A lone tyrosine sits among the charged and aliphatic side chains of a largely helical site on the target, a DUF2508 domain-containing protein from Bacillales. The binder is a nanobody, and each step mutates the incumbent, the best design so far. All structures and outcomes here are computed predictions, not experimental measurements.

Target sequence: MGKKQKIRKKEEERLYQLISRQKEKCQRQEELLAKSIDPSDEVLTQMKMEEAKYRFLLREARRLKKQI

Starting nanobody: QLQLVESGGGLVQAGGSLRLSCTASGRAIQMGWFRQGPGKEREFVASITLFEDGTYYADSVKGRFTISRDNAKNTLYLQMNSLKSEDTAVYYCAKIGLDGFDARVLPAGDADVWGKGTRVTVSS

Here is the predicted structure of the unmutated complex.
Amino acid sequence: MGKKQKIRKKEEERLYQLISRQKEKCQRQEELLAKSIDPSDEVLTQMKMEEAKYRFLLREARRLKKQI
Amino acid sequence: QLQLVESGGGLVQAGGSLRLSCTASGRAIQMGWFRQGPGKEREFVASITLFEDGTYYADSVKGRFTISRDNAKNTLYLQMNSLKSEDTAVYYCAKIGLDGFDARVLPAGDADVWGKGTRVTVSS
Repeated sequence: MGKKQKIRKKEEERLYQLISRQKEKCQRQEELLAKSIDPSDEVLTQMKMEEAKYRFLLREARRLKKQI
Repeated sequence: QLQLVESGGGLVQAGGSLRLSCTASGRAIQMGWFRQGPGKEREFVASITLFEDGTYYADSVKGRFTISRDNAKNTLYLQMNSLKSEDTAVYYCAKIGLDGFDARVLPAGDADVWGKGTRVTVSS
């Protein structure tokens, strides 16, 4: 396995670790939402930001597969 | 455990309108509608995130269908206008899992939870 392939594989592993962590964060927010009757605007804004981060990571994963 | 109950299906003339409802026992970040026509695979129709600015539609329904949600009532809606015979299907409300948050990005896909479905028949 060449040096470039080793670096690319390591970068992919790091991306999937980030996706997993961000997914867990979004899952925790979803659980809090299920218990909340009327979340504040501040909470909703934070949740929107975490959702956007997760979507970005998923798009990056697609870009690395690119090639579908 | 999240439970989803659809209603509002029925028989309607082509060109007509119908509004589907889905009452949920809880909330989710992303919910949506899927449908299965006779002899076809289940297909994505529309999805919405908690913030409504995240709506997505299959190309076949864009401009005709509108998804919305009422968080106070835990209810998801699908307004279907300009109905065609091709829209005849069983329509399913679904909780879309975080892996399916943007199905165009990852093939995992699917809903975590499905309703039992409501039948829509469009006659010509």

Numbering runs sequentially along each chain and follows no antibody scheme.

What happens when F51Y adds a hydroxyl to one binder ring and Y56Q replaces another with an amide? The pair underperforms in silico, and the start remains the incumbent. Neither design can be placed reliably on the target, so contacts cannot explain the result.

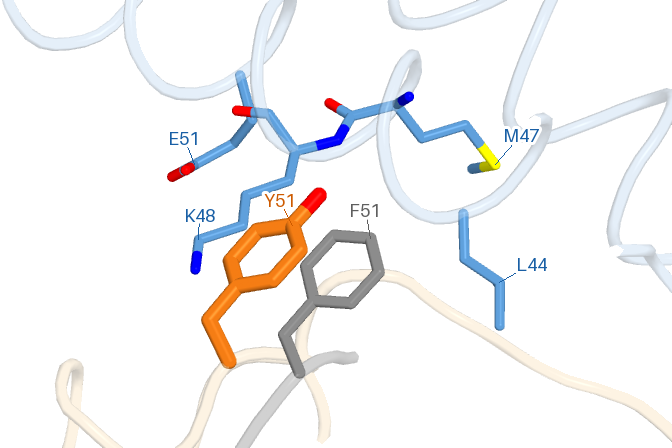
F51Y is shown with target Leu44, Met47, Lys48 and Glu51, with the old side chain gray, the new one orange and target residues blue. Only one of the repeated predictions is pictured each time, with dashes for its possible hydrogen bonds; the text counts only contacts that most of the models share.

Does reversing a binder charge with R104E make a difference? It is predicted to be harmless but brings no gain, and is not kept. The nanobody lacks a dependable pose with either arginine or glutamate here.

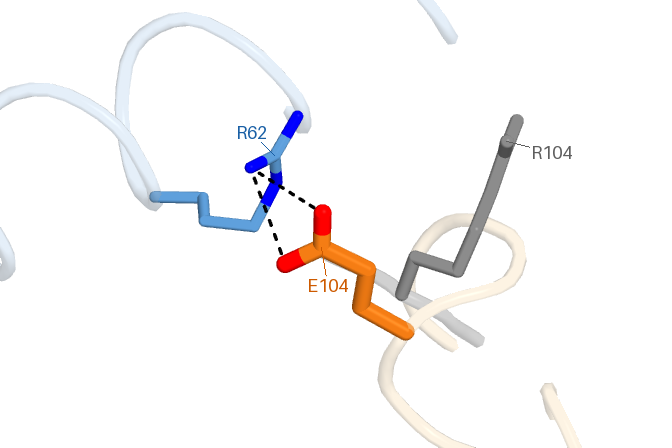
R104E is shown with target Arg62.

What comes of I29L, which only moves a side-chain branch? The modelled interaction gets stronger, and this variant becomes the incumbent. A well-defined pose appears, in which binder Leu29 rests against target Cys26, Glu30 and Leu33 and makes a backbone hydrogen bond to that glutamate. Leucine branches farther from the backbone than isoleucine, which may let it fit more closely against this helix.

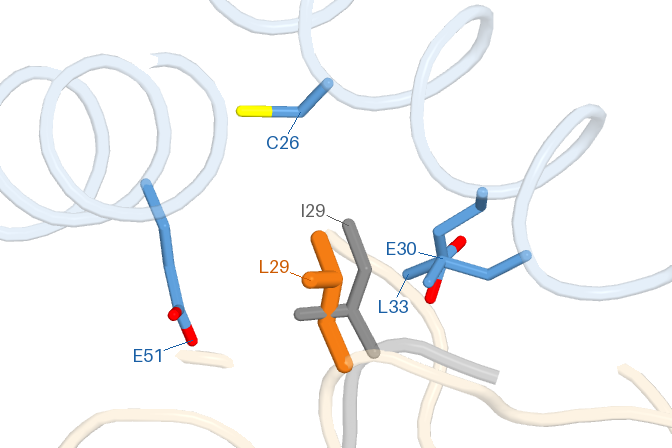
I29L is shown with target Cys26, Glu30, Leu33 and Glu51.

How does the binder fare when R27Y and K95V remove positive charges? It comes out far behind in the prediction, and both are dropped. In the incumbent, binder Arg27 lies against target Leu33, pairs with it backbone to backbone, hydrogen-bonds to the backbone of target Ile37 and forms a salt bridge with target Asp38. Binder Lys95 bridges to target Glu30. Neither tyrosine nor valine can supply a salt bridge, a plausible reason why the pose becomes uncertain, though their separate effects are unknown.

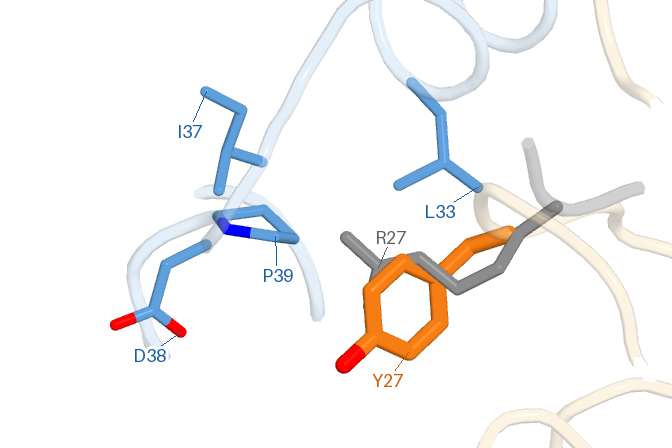
R27Y is shown with target Leu33, Ile37, Asp38 and Pro39.

What does the added methyl group of G100A do? It is predicted to be tolerated, with essentially no change, so the incumbent keeps Gly100. Neither glycine nor alanine touches the target consistently, and a new contact between binder Leu98 and target Glu30 brings no clear benefit.

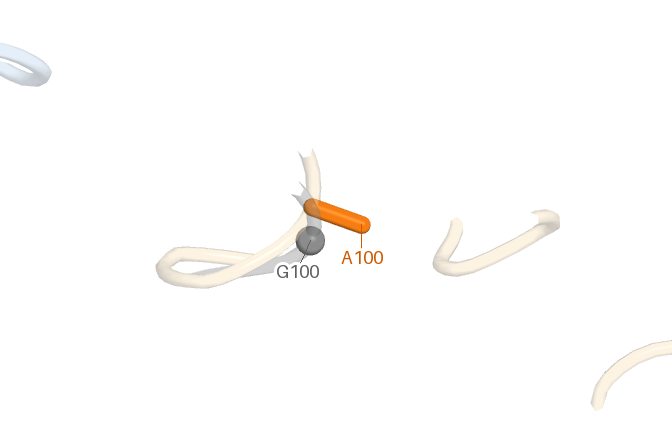
G100A is shown with no target residue near enough to draw.

How does F101E, an acid in place of an aromatic ring, compare? It is predicted to be severely damaging and is discarded. Binder Phe101 nestles against target Glu51, Tyr54 and Arg55, with a backbone hydrogen bond to that arginine, whereas the variant has no reliable placement. Glutamate could in principle pair with the arginine, but it gives up a broad nonpolar face and would sit near another glutamate, which probably costs more.

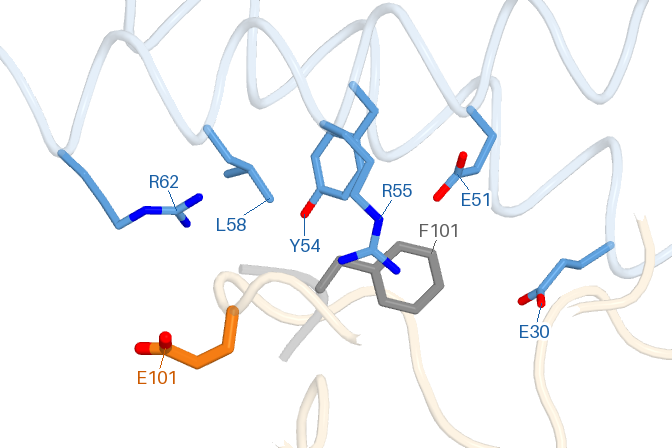
F101E is shown with target residues including Glu51, Tyr54, Arg55 and Leu58.

What follows when R27L and F51V introduce smaller aliphatic side chains? The modelled interaction gets weaker, and the incumbent stands. Binder Phe51 ordinarily covers target Leu44, Met47, Lys48 and Glu51, a patch that valine is probably too short to span. Leucine at binder position 27 cannot reproduce the salt bridge to target Asp38. Either mutation could explain why the pose is no longer well defined.

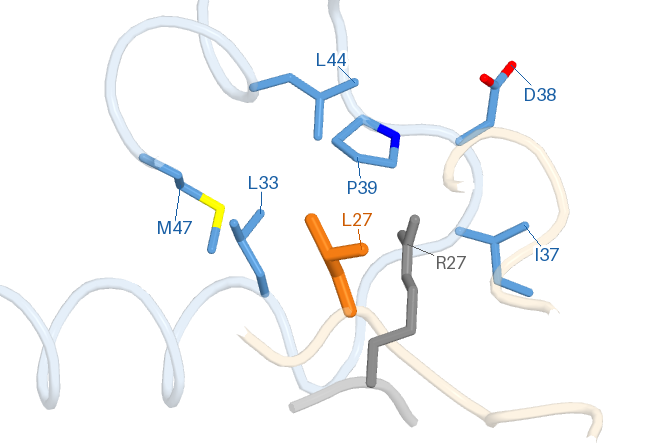
R27L is shown with target residues including Leu33, Ile37, Asp38 and Pro39.

Does the isomer swap L50I matter? The variant underperforms by a wide margin in silico and is set aside. Binder Leu50 leans on target Leu33, but with isoleucine the complex has no trustworthy arrangement. Size and hydrophobicity hardly change, so the likely issue is shape: a branch next to the backbone may crowd this part of the binder.

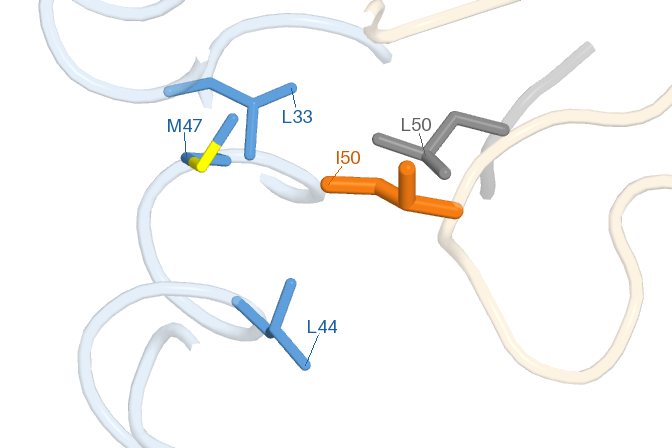
L50I is shown with target Leu33, Leu44 and Met47.

What about a bulky ring at that position, L50W, together with R104D? The pair comes out behind in the prediction, and neither is kept. Binder Trp50 still meets target Leu33. Binder Arg104 had been close to the like-charged target Arg59, while Asp104 only grazes target Arg62. Binder Thr49 gains contact with target Glu51, and binder Tyr56 touches and hydrogen-bonds to target Arg55. These changes look favorable and do not explain the outcome.

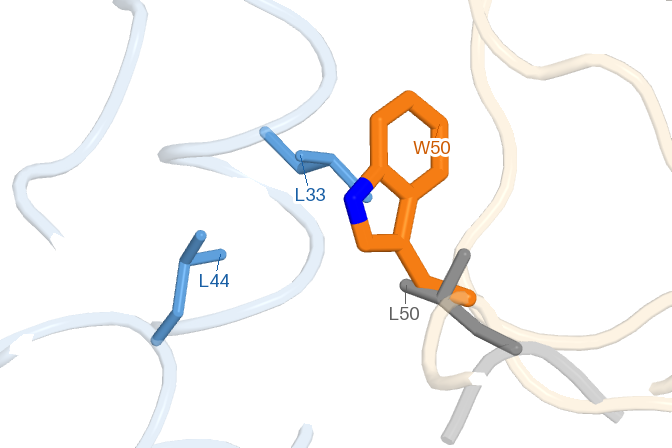
L50W is shown with target Leu33 and Leu44.

How do G54D and L106I perform together? They are predicted to be advantageous, and both enter the incumbent. Neither binder position has a persistent target contact before or after, and binder Phe51 even loses touch with target Leu44. The contacts leave the gain unexplained. An effect on loop conformation is possible, but it cannot be assigned to either mutation.

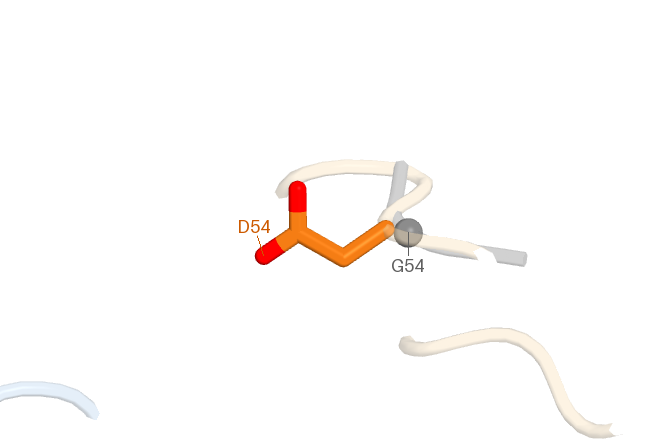
G54D is shown with no target residue within drawing range.

What does G100A do on this new background? It outperforms the incumbent in silico and is carried forward. Binder Ala100 just brushes target Arg62, where glycine had no lasting contact. Binder Leu29 regains contact with target Cys26, as does binder Phe51 with target Leu44. Alanine may steady its loop, but since the same mutation was neutral earlier, any such benefit seems to depend on the surrounding sequence.

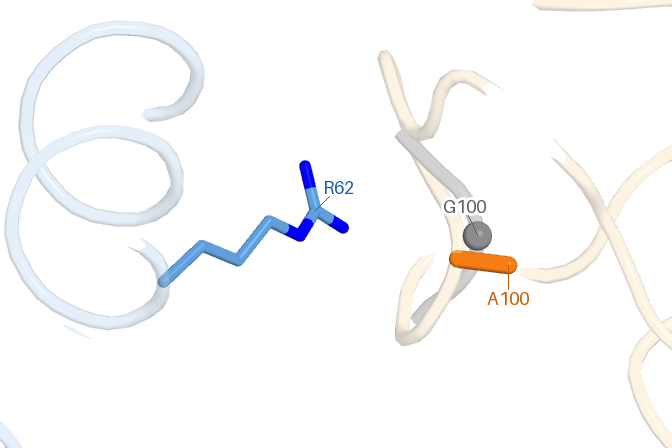
G100A is shown with target Arg62.

What results when D102Y trades a charge for a ring? The mutation is predicted to be harmful, so binder Asp102 stays. The aspartate lies against target Arg55 and forms salt bridges with it and with target Arg59. Tyrosine keeps the packing but loses the bridges, suggesting that this basic patch rewards a negative charge more than extra surface.

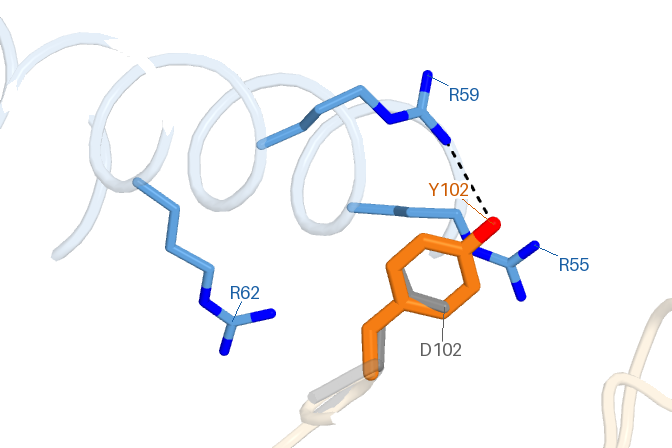
D102Y is shown with target Arg55, Arg59 and Arg62.

Where does the design land when L98P adds a proline and P107S removes one? It comes out far behind in the prediction and is rejected. Binder Leu98 fits among target Lys23, Cys26, Gln27, Glu30 and Tyr54, with a backbone hydrogen bond to the tyrosine. Pro98 keeps that bond but no longer reaches the cysteine or glutamate. Binder position 107 has no stable contact either way.

Binder Leu29 and Leu50 also lose target Leu33, and binder Arg27 loses its backbone bond to target Ala34. New contacts from binder Leu29 to target Glu51 and from binder Asp102 to target Arg62 apparently do not compensate. Either mutation could be reshaping the loop.

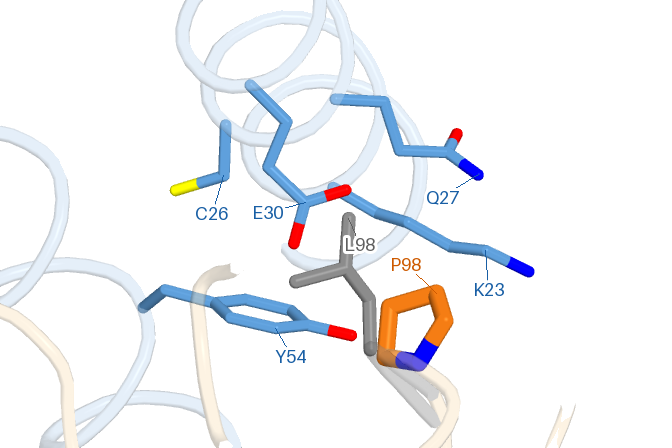
L98P is shown with target Lys23, Cys26, Gln27, Glu30 and Tyr54.

What if leucine and phenylalanine trade places through L98F and F101L? The modelled interaction gets much weaker, and the incumbent holds. Binder Phe98 keeps the leucine's partners. Binder Leu101 retains target Tyr54 and Arg55 but loses Glu51 and Leu58, and its backbone hydrogen bond moves from target Arg62 to Arg55. Contacts around that arginine rearrange, and binder Leu29 comes away from target Cys26 and Leu33. This step alone cannot apportion the loss.

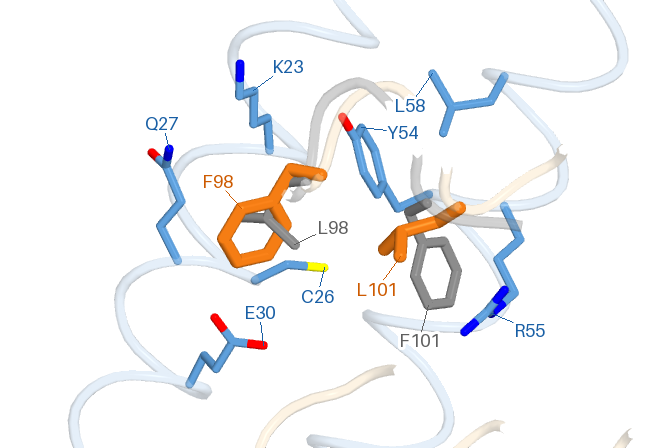
L98F and F101L are shown with target residues including Cys26, Tyr54, Arg55 and Leu58.

How does L98F behave alone? It is predicted to be very damaging, so binder Leu98 remains. The ring touches the same target residues as leucine, but binder Phe51 loses target Leu44, and binder Phe101 loses target Leu58 and shifts its backbone bond from target Arg62 to Arg55. Binder Gln30 and Asp102 gain contacts with target Arg55 and Leu58, respectively. The larger side chain probably nudges the nanobody out of position, and it is enough to cause a large loss without F101L.

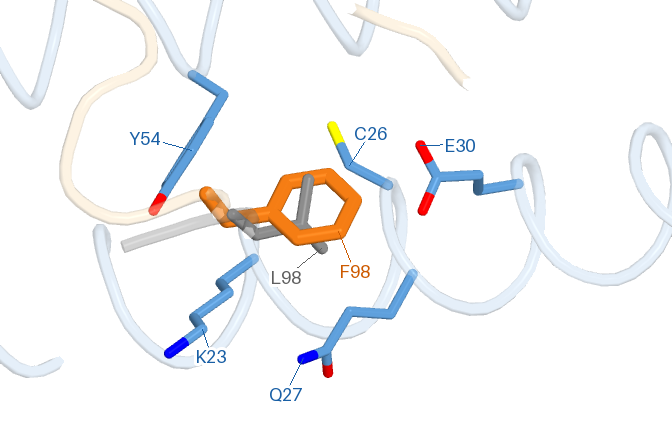
L98F is shown with target Lys23, Cys26, Gln27, Glu30 and Tyr54.

What is the effect of removing a carboxylate with D54A? The variant comes out level in the prediction, leaving the incumbent in place. Binder Asp54, which had no steady partner when introduced, by now forms a salt bridge with target Arg55. Alanine loses it, but binder Glu52 takes up a bridge to the same arginine, which may explain the tie.

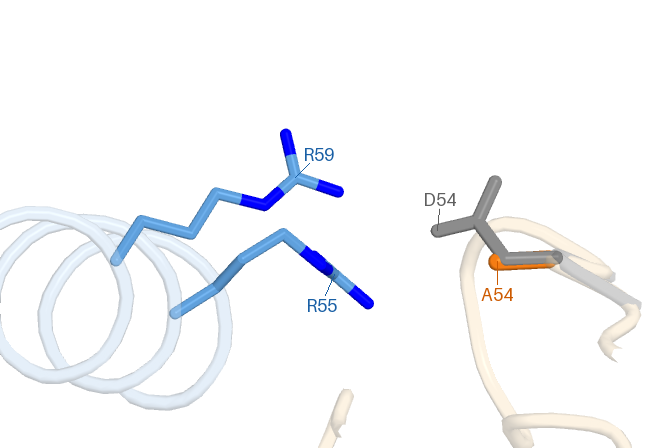
D54A is shown with target Arg55 and Arg59.

The best design overall carries I29L, G54D, G100A and L106I, and it far outperforms the start in silico, with a confidently modelled interface.

Its sequence: QLQLVESGGGLVQAGGSLRLSCTASGRALQMGWFRQGPGKEREFVASITLFEDDTYYADSVKGRFTISRDNAKNTLYLQMNSLKSEDTAVYYCAKIGLDAFDARVIPAGDADVWGKGTRVTVSS

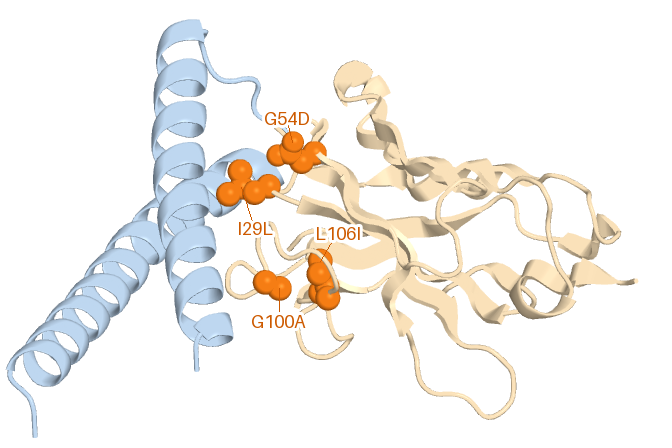
The whole complex is shown with the target pale blue, the binder pale orange and side chains that differ from the start as orange spheres.

Against this target, the predictions favor precisely shaped nonpolar side chains. On the binder, these are Leu98 beside target Cys26 and Tyr54, Phe101 across target Tyr54 and Leu58, and Leu29 and Leu50 against target Leu33. Binder Phe51 covers target Leu44 and Met47, though it is mutated only in combination.

They also favor complementary charges around that core, most clearly binder Asp102 facing target Arg55 and Arg59. A further acid near target Arg55 can apparently come from binder position 52 or 54. Binder Arg27 and Lys95 match target Asp38 and Glu30, again with evidence only from paired mutations. Alanine at binder position 100 helps in one background.

The predictions argue against isoleucine at binder positions 29 and 50, phenylalanine at 98, glutamate at 101 and tyrosine at 102. In the modelled core, the shape of a side chain appears to count for more than added hydrophobic bulk.